Side-chain changes in a nanobody modelled against a Flavobacterium DUF892 family protein

A helical surface that mixes hydrophobic side chains with acids, bases and amides poses a chemical problem: a binder must cover the nonpolar parts without stranding the polar groups beside them. The target here is a DUF892 family protein from Flavobacterium sp., possibly a single domain of it, and the binder is a nanobody. All structures are computed, and so is every verdict on whether a change strengthens, weakens or maintains binding; nothing is measured.

Target sequence: MITTKNNQPNQNKTDNSFQKHIESKNCNAFLDELIDIYNSEKNLNVTLPEMIKNAHDTETEKALTTHLKFTQEHIKRLEDFFVSINQPVN

Starting nanobody: QVQLQESGGGLVQAGGSLRLSCAASGSISSINIMGWYRQAPGKLRELVAAISSSDHTFYADSVKGRFTISRDNAKNTVYLQMNSLKAEDTAVYYCNAMRITKRRIENYWGQGTQVTVSS

Structure prediction before any mutation:
């Protein structure tokens, strides 16, 4: 769920169009960060199985397998979020 | 540049079944989530079901247990199997594709297919 950002300091009311643009850019920056994380996790989801296959010892294999599990969970949470904010406009 | 073609809508009796198809074409290499939305007259368009490239599925509560979304990656097509149809399922069903690229989400929509459930 998208949270609307309302924590603007008590600023002059005469500057509100400029401040709203800055606040809109901050919301976009947050979404950009989540998209960057998603793309990084999707990449790890592709590369971690190969690293597991090539692991030289059981400890490394277990650590990588645990990492893959968390990667997949993070992908699911981000996909839940992206679906939840996908609101078509009439 | 993604084109979505829906098919499979129509008129069906309550309790019946329909299967919707949505074939994606064009620049489809980064499509992450595909799904179905519906809009009944006088209502807002609402999510029905979606499926991600990681096979994570999403369903509206009103369709859980009755509808099943699936994906054929070889054909770049998603399907919505709609069973136990009710009058309240009557709507235009729109295919959606969500491409998540670097720092933006792009949405593509089909033109819609009518589903009418008669008593």
């Amino acid at each position: 769920m998208i949270t609307t950002k309302n924590n603007q300091p008590n600023q002059n009311k005469t500057d509100n169009s400029f401040q709203k643009h800055i606040e809109s850019k901050n919301c976009n920056a947050f979404l950009d960060e989540l998209i960057d994380i998603y793309n990084s996790e999707k990449n790890l989801n592709v590369t971690l199985p190969e690293m597991i296959k090539n692991a030289h010892d059981t400890e490394t294999e277990k650590a990588l397998t645990t990492h893959l599990k968390f990667t997949q969970e993070h992908i699911k949470r981000l996909e839940d979020f992206f679906v939840s904010i996908n609101q078509p406009v009439n | 540049q993604v084109q979505l073609q829906e098919s499979g809508g129509g008129l069906v009796q309550a309790g019946g079944s329909l299967r919707l198809s949505c074939a994606a074409s064009g620049s489809i290499s980064s499509i992450n989530i595909m799904g179905w939305y519906r809009q009944a007259p006088g209502k807002l368009r609402e999510l029905v079901a979606a499926i991600s490239s990681s096979d994570h599925t999403f369903y509206a509560d009103s369709v859980k247990g009755r509808f099943t979304i699936s994906r054929d990656n070889a054909k770049n097509t998603v399907y919505l199997q709609m069973n136990s149809l009710k009058a309240e399922d009557t709507a235009v069903y729109y295919c959606n594709a969500m491409r998540i690229t670097k720092r933006r989400i792009e949405n593509y929509w089909g033109q819609g297919t009518q589903v009418t459930v008669s008593s």

Numbering is sequential along each chain and follows no antibody scheme. Each candidate is made from the running best, initially the starting nanobody, and is compared with it.

The first candidate combines M98D and R104W in CDR3. Binder M98 lies against target F82 and N86, while R104 only grazes target I35. With these changes, predicted binding weakens sharply, and both are dropped. The model finds no reliable placement for the nanobody. A carboxylate beside a phenyl ring could be costly, as could the bulky tryptophan, but their effects cannot be separated.

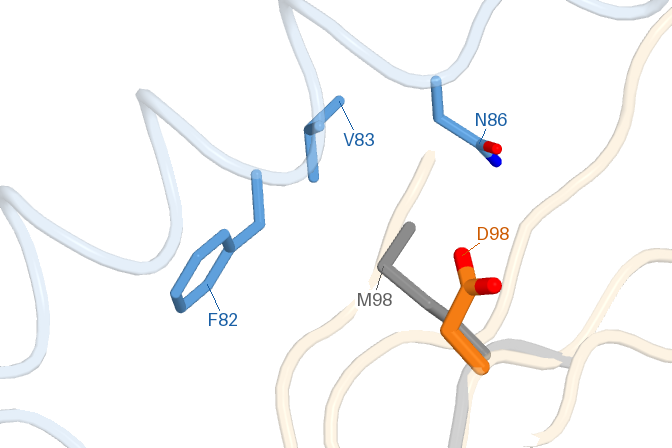
M98D laid onto the earlier design's pose near target F82, V83 and N86, with the old side chain gray, the new one orange and target residues blue. Only one of the repeated predictions is pictured each time, with dashes for its possible hydrogen bonds; some don't hold up in repeat predictions, and the text doesn't count them.

F58P changes a CDR2 residue whose ring rests on target E79, D80 and V83. In terms of predicted binding, it is an improvement and becomes the running best. The proline only brushes D80 and V83, but binder Y37 gains a hydrogen bond to the backbone of target V83 and contact with N86, and binder M98 now reaches V83. Removing the ring may let the neighboring surfaces settle closer.

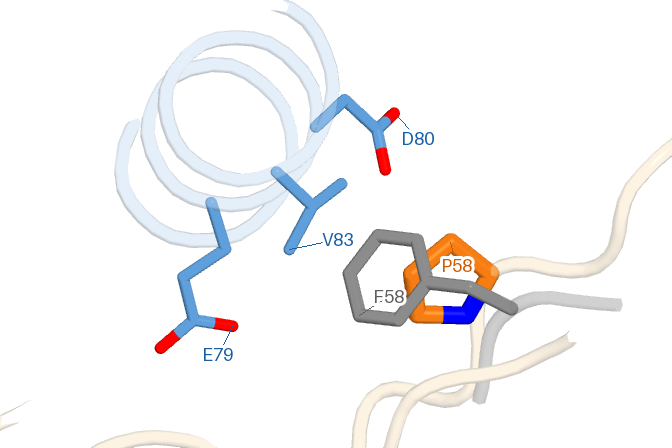
F58P with target E79, D80 and V83.

The next candidate pairs I33Y in CDR1 with R103N in CDR3. Binder I33 sits against target E79 and V83, and R103 lightly contacts target D32 and I35. The variant is predicted to bind far less tightly than the running best and is set aside. No dependable complex emerges. Tyrosine may crowd the helix, or the loss of a positive charge near D32 may matter.

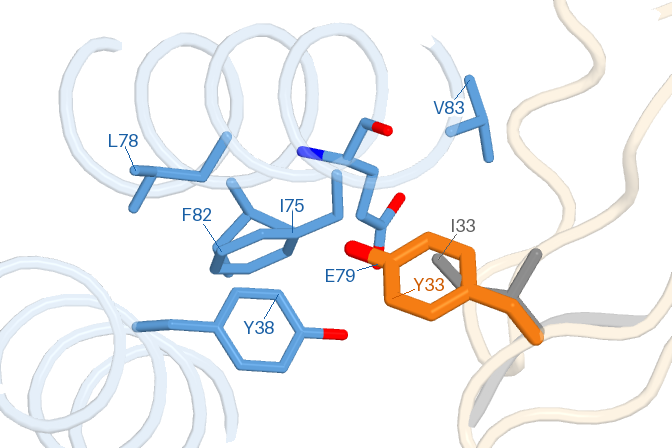
I33Y laid onto the earlier design's pose near target Y38, E79, F82 and V83.

P58K replaces the binder proline that skims target D80 and V83. It falls short of the running best in the prediction, so proline stays. Lysine contacts D80 without forming a salt bridge. Elsewhere, binder M98 loses target V83, W109 loses target N86, and the T101 backbone loses its hydrogen bond to target N39. As with phenylalanine, a larger side chain here seems to hinder seating elsewhere.

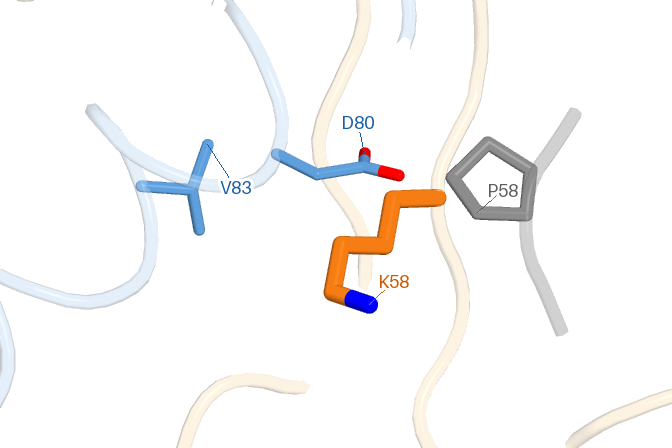
P58K with target D80 and V83.

S54K alters a CDR2 serine that, in the running best, has only glancing contact with target I75 and E79. Its computed effect is to reduce binding greatly, and it is rejected. The variant has no trustworthy docked structure. Although E79 offers an opposite charge, lysine may be too long for the space or be repelled by nearby target K42.

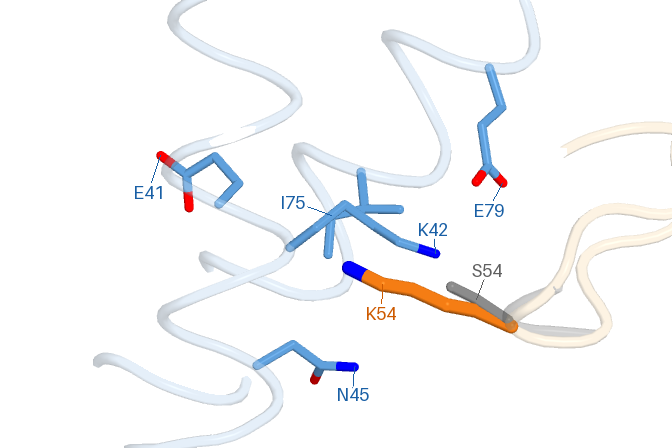
S54K laid onto the earlier design's pose near target K42, I75 and E79.

M98K and T101G are made together in CDR3. Binder M98 contacts target F82, V83 and N86, and T101 hydrogen-bonds through its backbone to target N39. For this pair, predicted binding is higher, and both changes are carried forward. K98 keeps V83 and hydrogen-bonds to N86, while binder N96 loses its own bond to N86. G101 retains the N39 bond, which needs no side chain. Lysine's hydrocarbon stem and polar tip may suit this mixed spot, or glycine may relax the loop; neither can be credited alone.

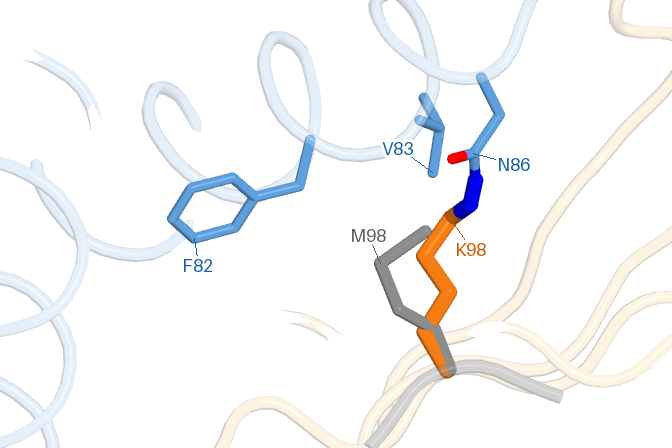
M98K with target F82, V83 and N86.

E106D shortens a CDR3 acid that makes no lasting contact with the target. With this change, modelled binding holds roughly steady, and the running best is kept. D106 also stays clear of the target. Binder R103 gains salt bridges to target D32 and D36, yet these bring no evident benefit, perhaps because exposed charges are already well satisfied by water.

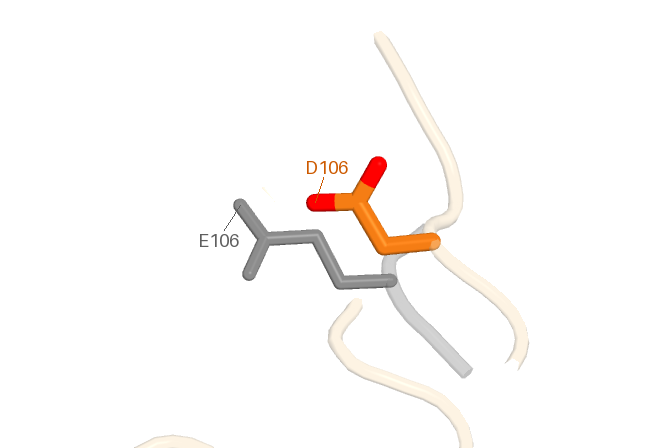
E106D, with no target residue close enough to be drawn.

H56F changes a CDR2 histidine that lies along target K76 and D80 and hydrogen-bonds to D80. In terms of predicted binding, it is a step backward and is not kept. Phenylalanine covers K76, E79 and D80, and binder S54 gains a hydrogen bond to E79, but the bond to D80 disappears. Among these charged residues, a ring able to donate a hydrogen bond appears preferable to a purely nonpolar one.

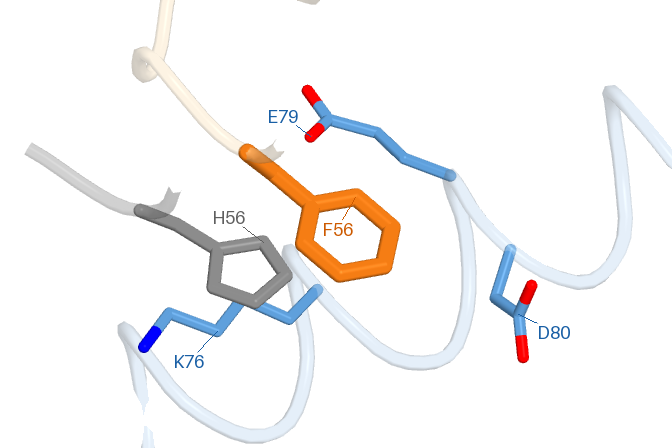
H56F with target K76, E79 and D80.

N32G and I33W change adjacent CDR1 residues. Binder N32 just reaches target Y38, and I33 rests on target E79 and V83. The modelled complex binds much less tightly than the running best, and the pair is discarded. Its arrangement is too uncertain to assign contacts. A second poor candidate with an aromatic ring at position 33 suggests limited room, although glycine could equally be unsettling the loop.

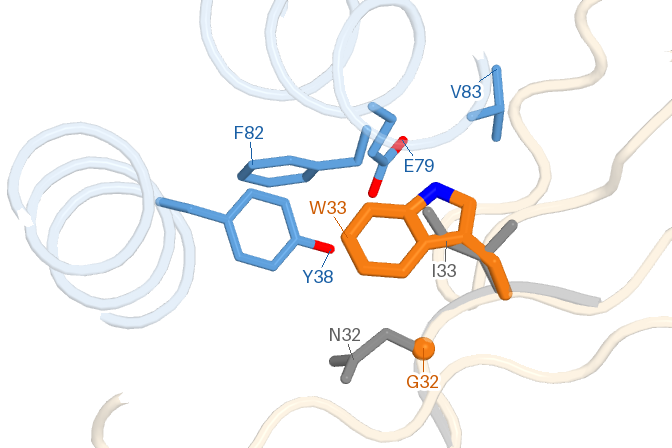
N32G and I33W laid onto the earlier design's pose near target Y38, E79, F82 and V83.

I105D replaces a CDR3 isoleucine nestled against target I35 and F82. The variant is predicted to underperform the running best, so isoleucine remains. Aspartate hydrogen-bonds to target N86 but gives up both hydrophobic contacts. The polar bond probably cannot repay leaving that nonpolar surface uncovered.

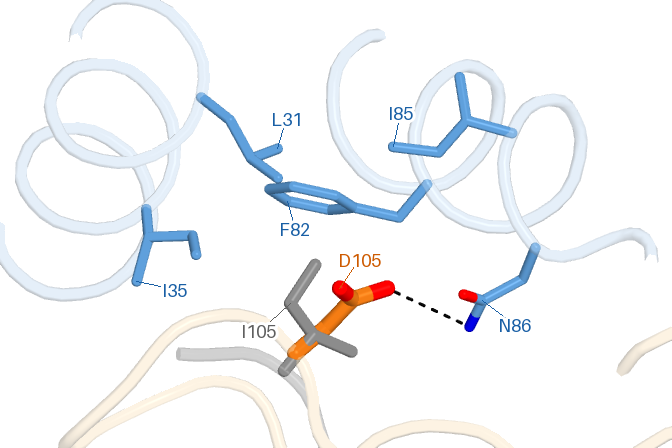
I105D with target I35, F82 and N86.

S53D alters a CDR2 serine that hydrogen-bonds to target K42. What it does in the model is boost binding, and it joins the running best. Aspartate forms a salt bridge with K42, although it also comes close to the like charge of target E79. Attraction to the lysine apparently outweighs that repulsion.

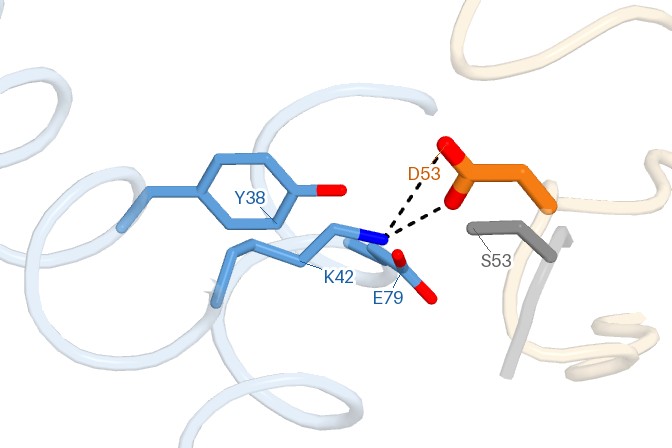
S53D with target Y38, K42 and E79.

N32L replaces the CDR1 asparagine at the fringe of target Y38. For this change, predicted binding is far lower, and asparagine is retained. No well-defined complex is obtained. The slight original contact does not explain so large a loss; asparagine may instead support the loop's shape. This sensitivity also means that the earlier N32G and I33W result cannot be assigned to tryptophan.

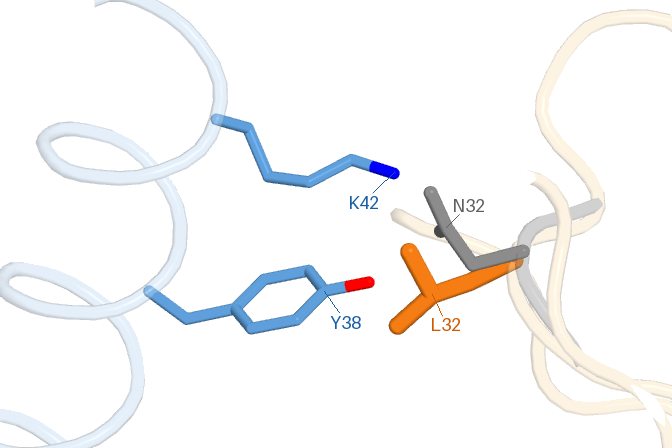
N32L laid onto the earlier design's pose near target Y38 and K42.

I100V trims a CDR3 side chain seated among target I35, Y38 and F82. With valine, predicted binding is essentially unchanged, and the running best stands. Valine reaches the same residues, suggesting that a slightly smaller branched hydrocarbon covers this patch adequately.

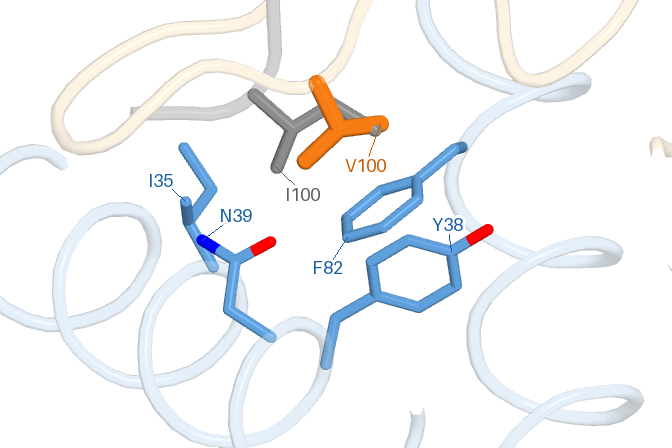
I100V with target I35, Y38 and F82.

S52I in CDR2 is combined with R104Q in CDR3. Binder S52 lies against target E79 and hydrogen-bonds to it, while R104 has marginal contact with target I35. In terms of computed binding, the pair is a long step backward and is dropped. The model cannot place this variant with confidence. Isoleucine would remove a hydroxyl partner from E79 and add nonpolar bulk beside its charge, a plausible cause that this pairing does not isolate.

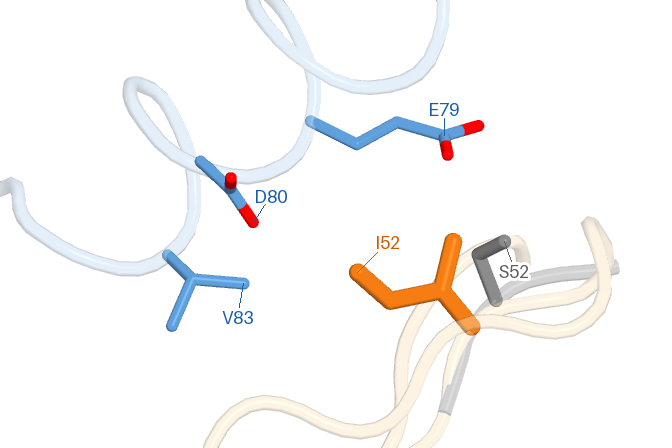
S52I with target E79, D80 and V83.

I100V returns alongside G101Y. Binder I100 contacts target I35, Y38 and F82, and the G101 backbone hydrogen-bonds to target N39. This variant is expected to bind less tightly than the running best and is not adopted. V100 keeps the hydrophobic contacts, but Y101 makes no persistent contact. The N39 bond passes to the backbone of binder K102, and R103 engages target D32 and D36. Because I100V alone is neutral, tyrosine is the likely cause, perhaps by shifting the loop.

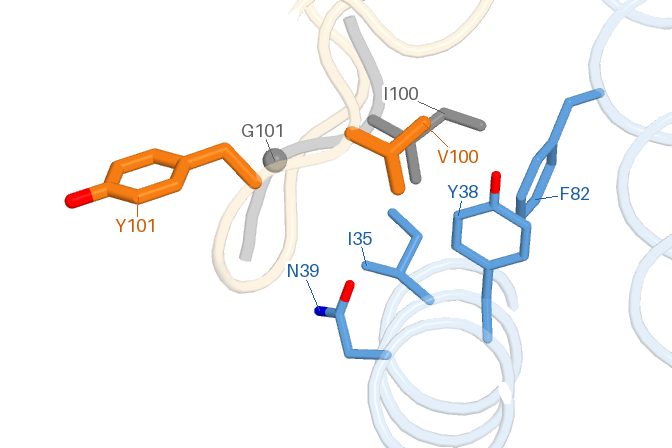
I100V and G101Y with target I35, Y38, N39 and F82.

R104L replaces the CDR3 arginine that skirts target I35. Its predicted standing about matches the running best, which stays as it is. Leucine makes the same faint contact. The arginine's charge thus seems dispensable, which points toward M98D and S52I in the earlier pairs, although tryptophan and glutamine at position 104 are untested alone.

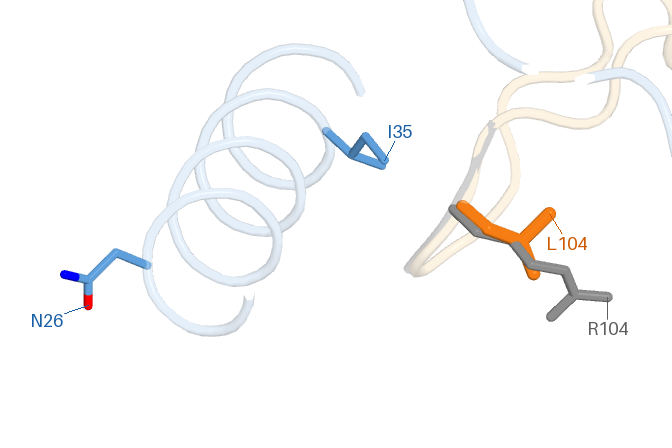
R104L with target N26 and I35.

I100T puts a hydroxyl on the binder position that meets target I35, Y38 and F82. Its modelled effect is to reduce binding, and it is rejected. Threonine keeps Y38 and hydrogen-bonds to target N39, and binder R103 gains contact with target D32, but position 100 loses I35 and F82. Since the similarly sized valine is tolerated, polarity is the probable fault.

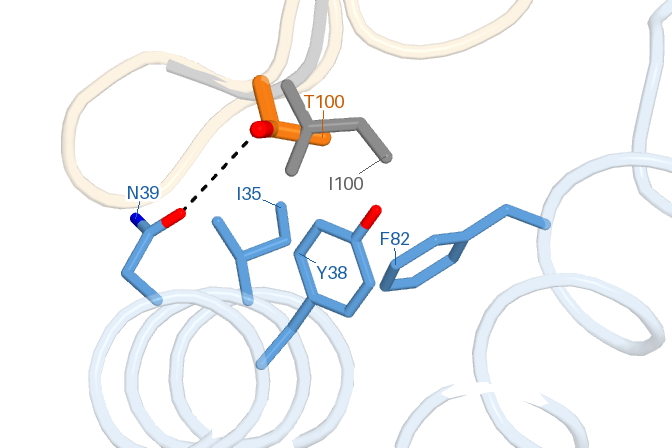
I100T with target I35, Y38, N39 and F82.

K98R and G101P are made together in CDR3. In the running best, K98 rests on target V83, and the G101 backbone bonds to target N39. For this pair, computed binding is lower, and neither change is kept. Arginine trades the V83 contact for a hydrogen bond to the backbone of target F82. Proline, which lacks an amide hydrogen and restricts the backbone, loses the N39 bond and merely brushes target I35 and N39. Either loss could be responsible.

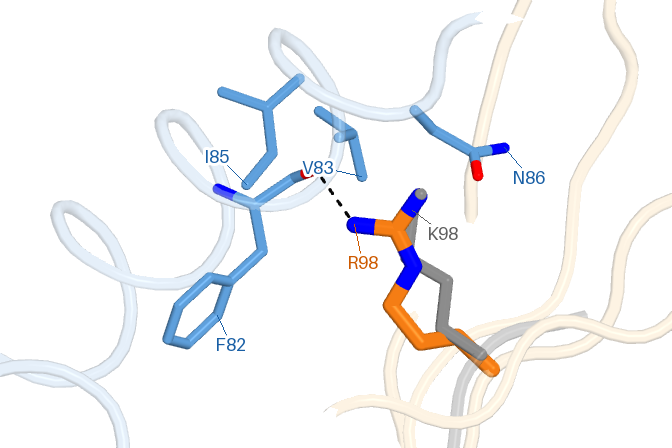
K98R with target F82, V83 and N86.

D53I replaces the CDR2 aspartate that pairs with target K42 and sits near E79. With isoleucine, predicted binding weakens, and aspartate stays. The new side chain scarcely reaches K42. Relief from E79 repulsion seemingly does not offset the lost salt bridge, consistent with a position that prefers a polar partner for the lysine.

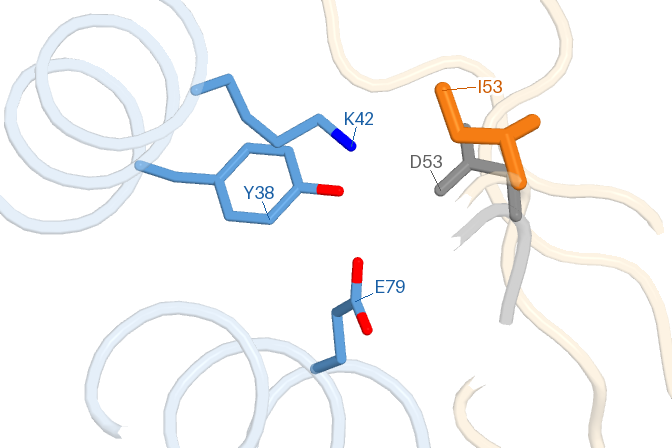
D53I with target Y38, K42 and E79.

The best design overall carries S53D, F58P, M98K and T101G. It is predicted to bind far better than the starting nanobody, and its interface is modelled with confidence.

Final nanobody: QVQLQESGGGLVQAGGSLRLSCAASGSISSINIMGWYRQAPGKLRELVAAISDSDHTPYADSVKGRFTISRDNAKNTVYLQMNSLKAEDTAVYYCNAKRIGKRRIENYWGQGTQVTVSS

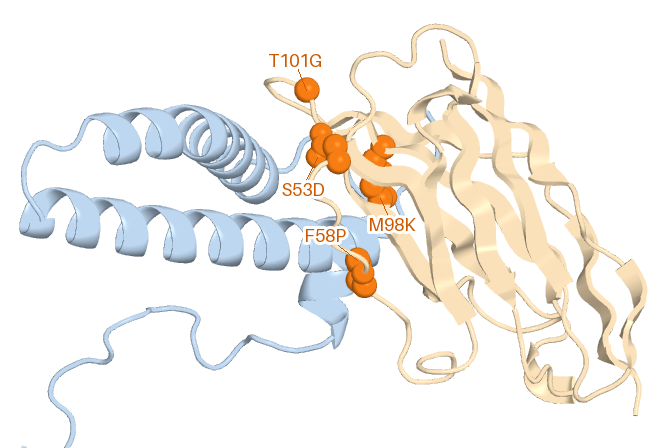
The whole final complex, with the target pale blue, the binder pale orange and side chains that differ from the start as orange spheres.

Against this target, the predictions favor nonpolar cover for the patch formed by I35, Y38 and F82: isoleucine or valine at binder position 100 and isoleucine at 105. Polar replacements there fare worse even when they add a hydrogen bond. Target V83 is surrounded by binder I33, L47, P58 and K98, with framework Y37 bonding to its backbone, and compact proline at 58 is preferred to phenylalanine or lysine.

For the target's charged residues, the predictions favor short polar partners in CDR2: D53 and S54 for K42, S52 for E79, and H56 for D80. In CDR3, the G101 backbone bonds to target N39 and N107 to target Q87. Lysine at 98 and glycine at 101 are supported only as a pair, and positions 104 and 106 tolerate leucine and aspartate, respectively, without predicted gain.

The models argue against leucine at binder position 32, lysine at 54, nonpolar replacements at 53 or 56 and, probably, tyrosine at 101. Aromatics at 33, isoleucine at 52, aspartate or arginine at 98 and proline at 101 also warrant caution, though each appears only alongside another change.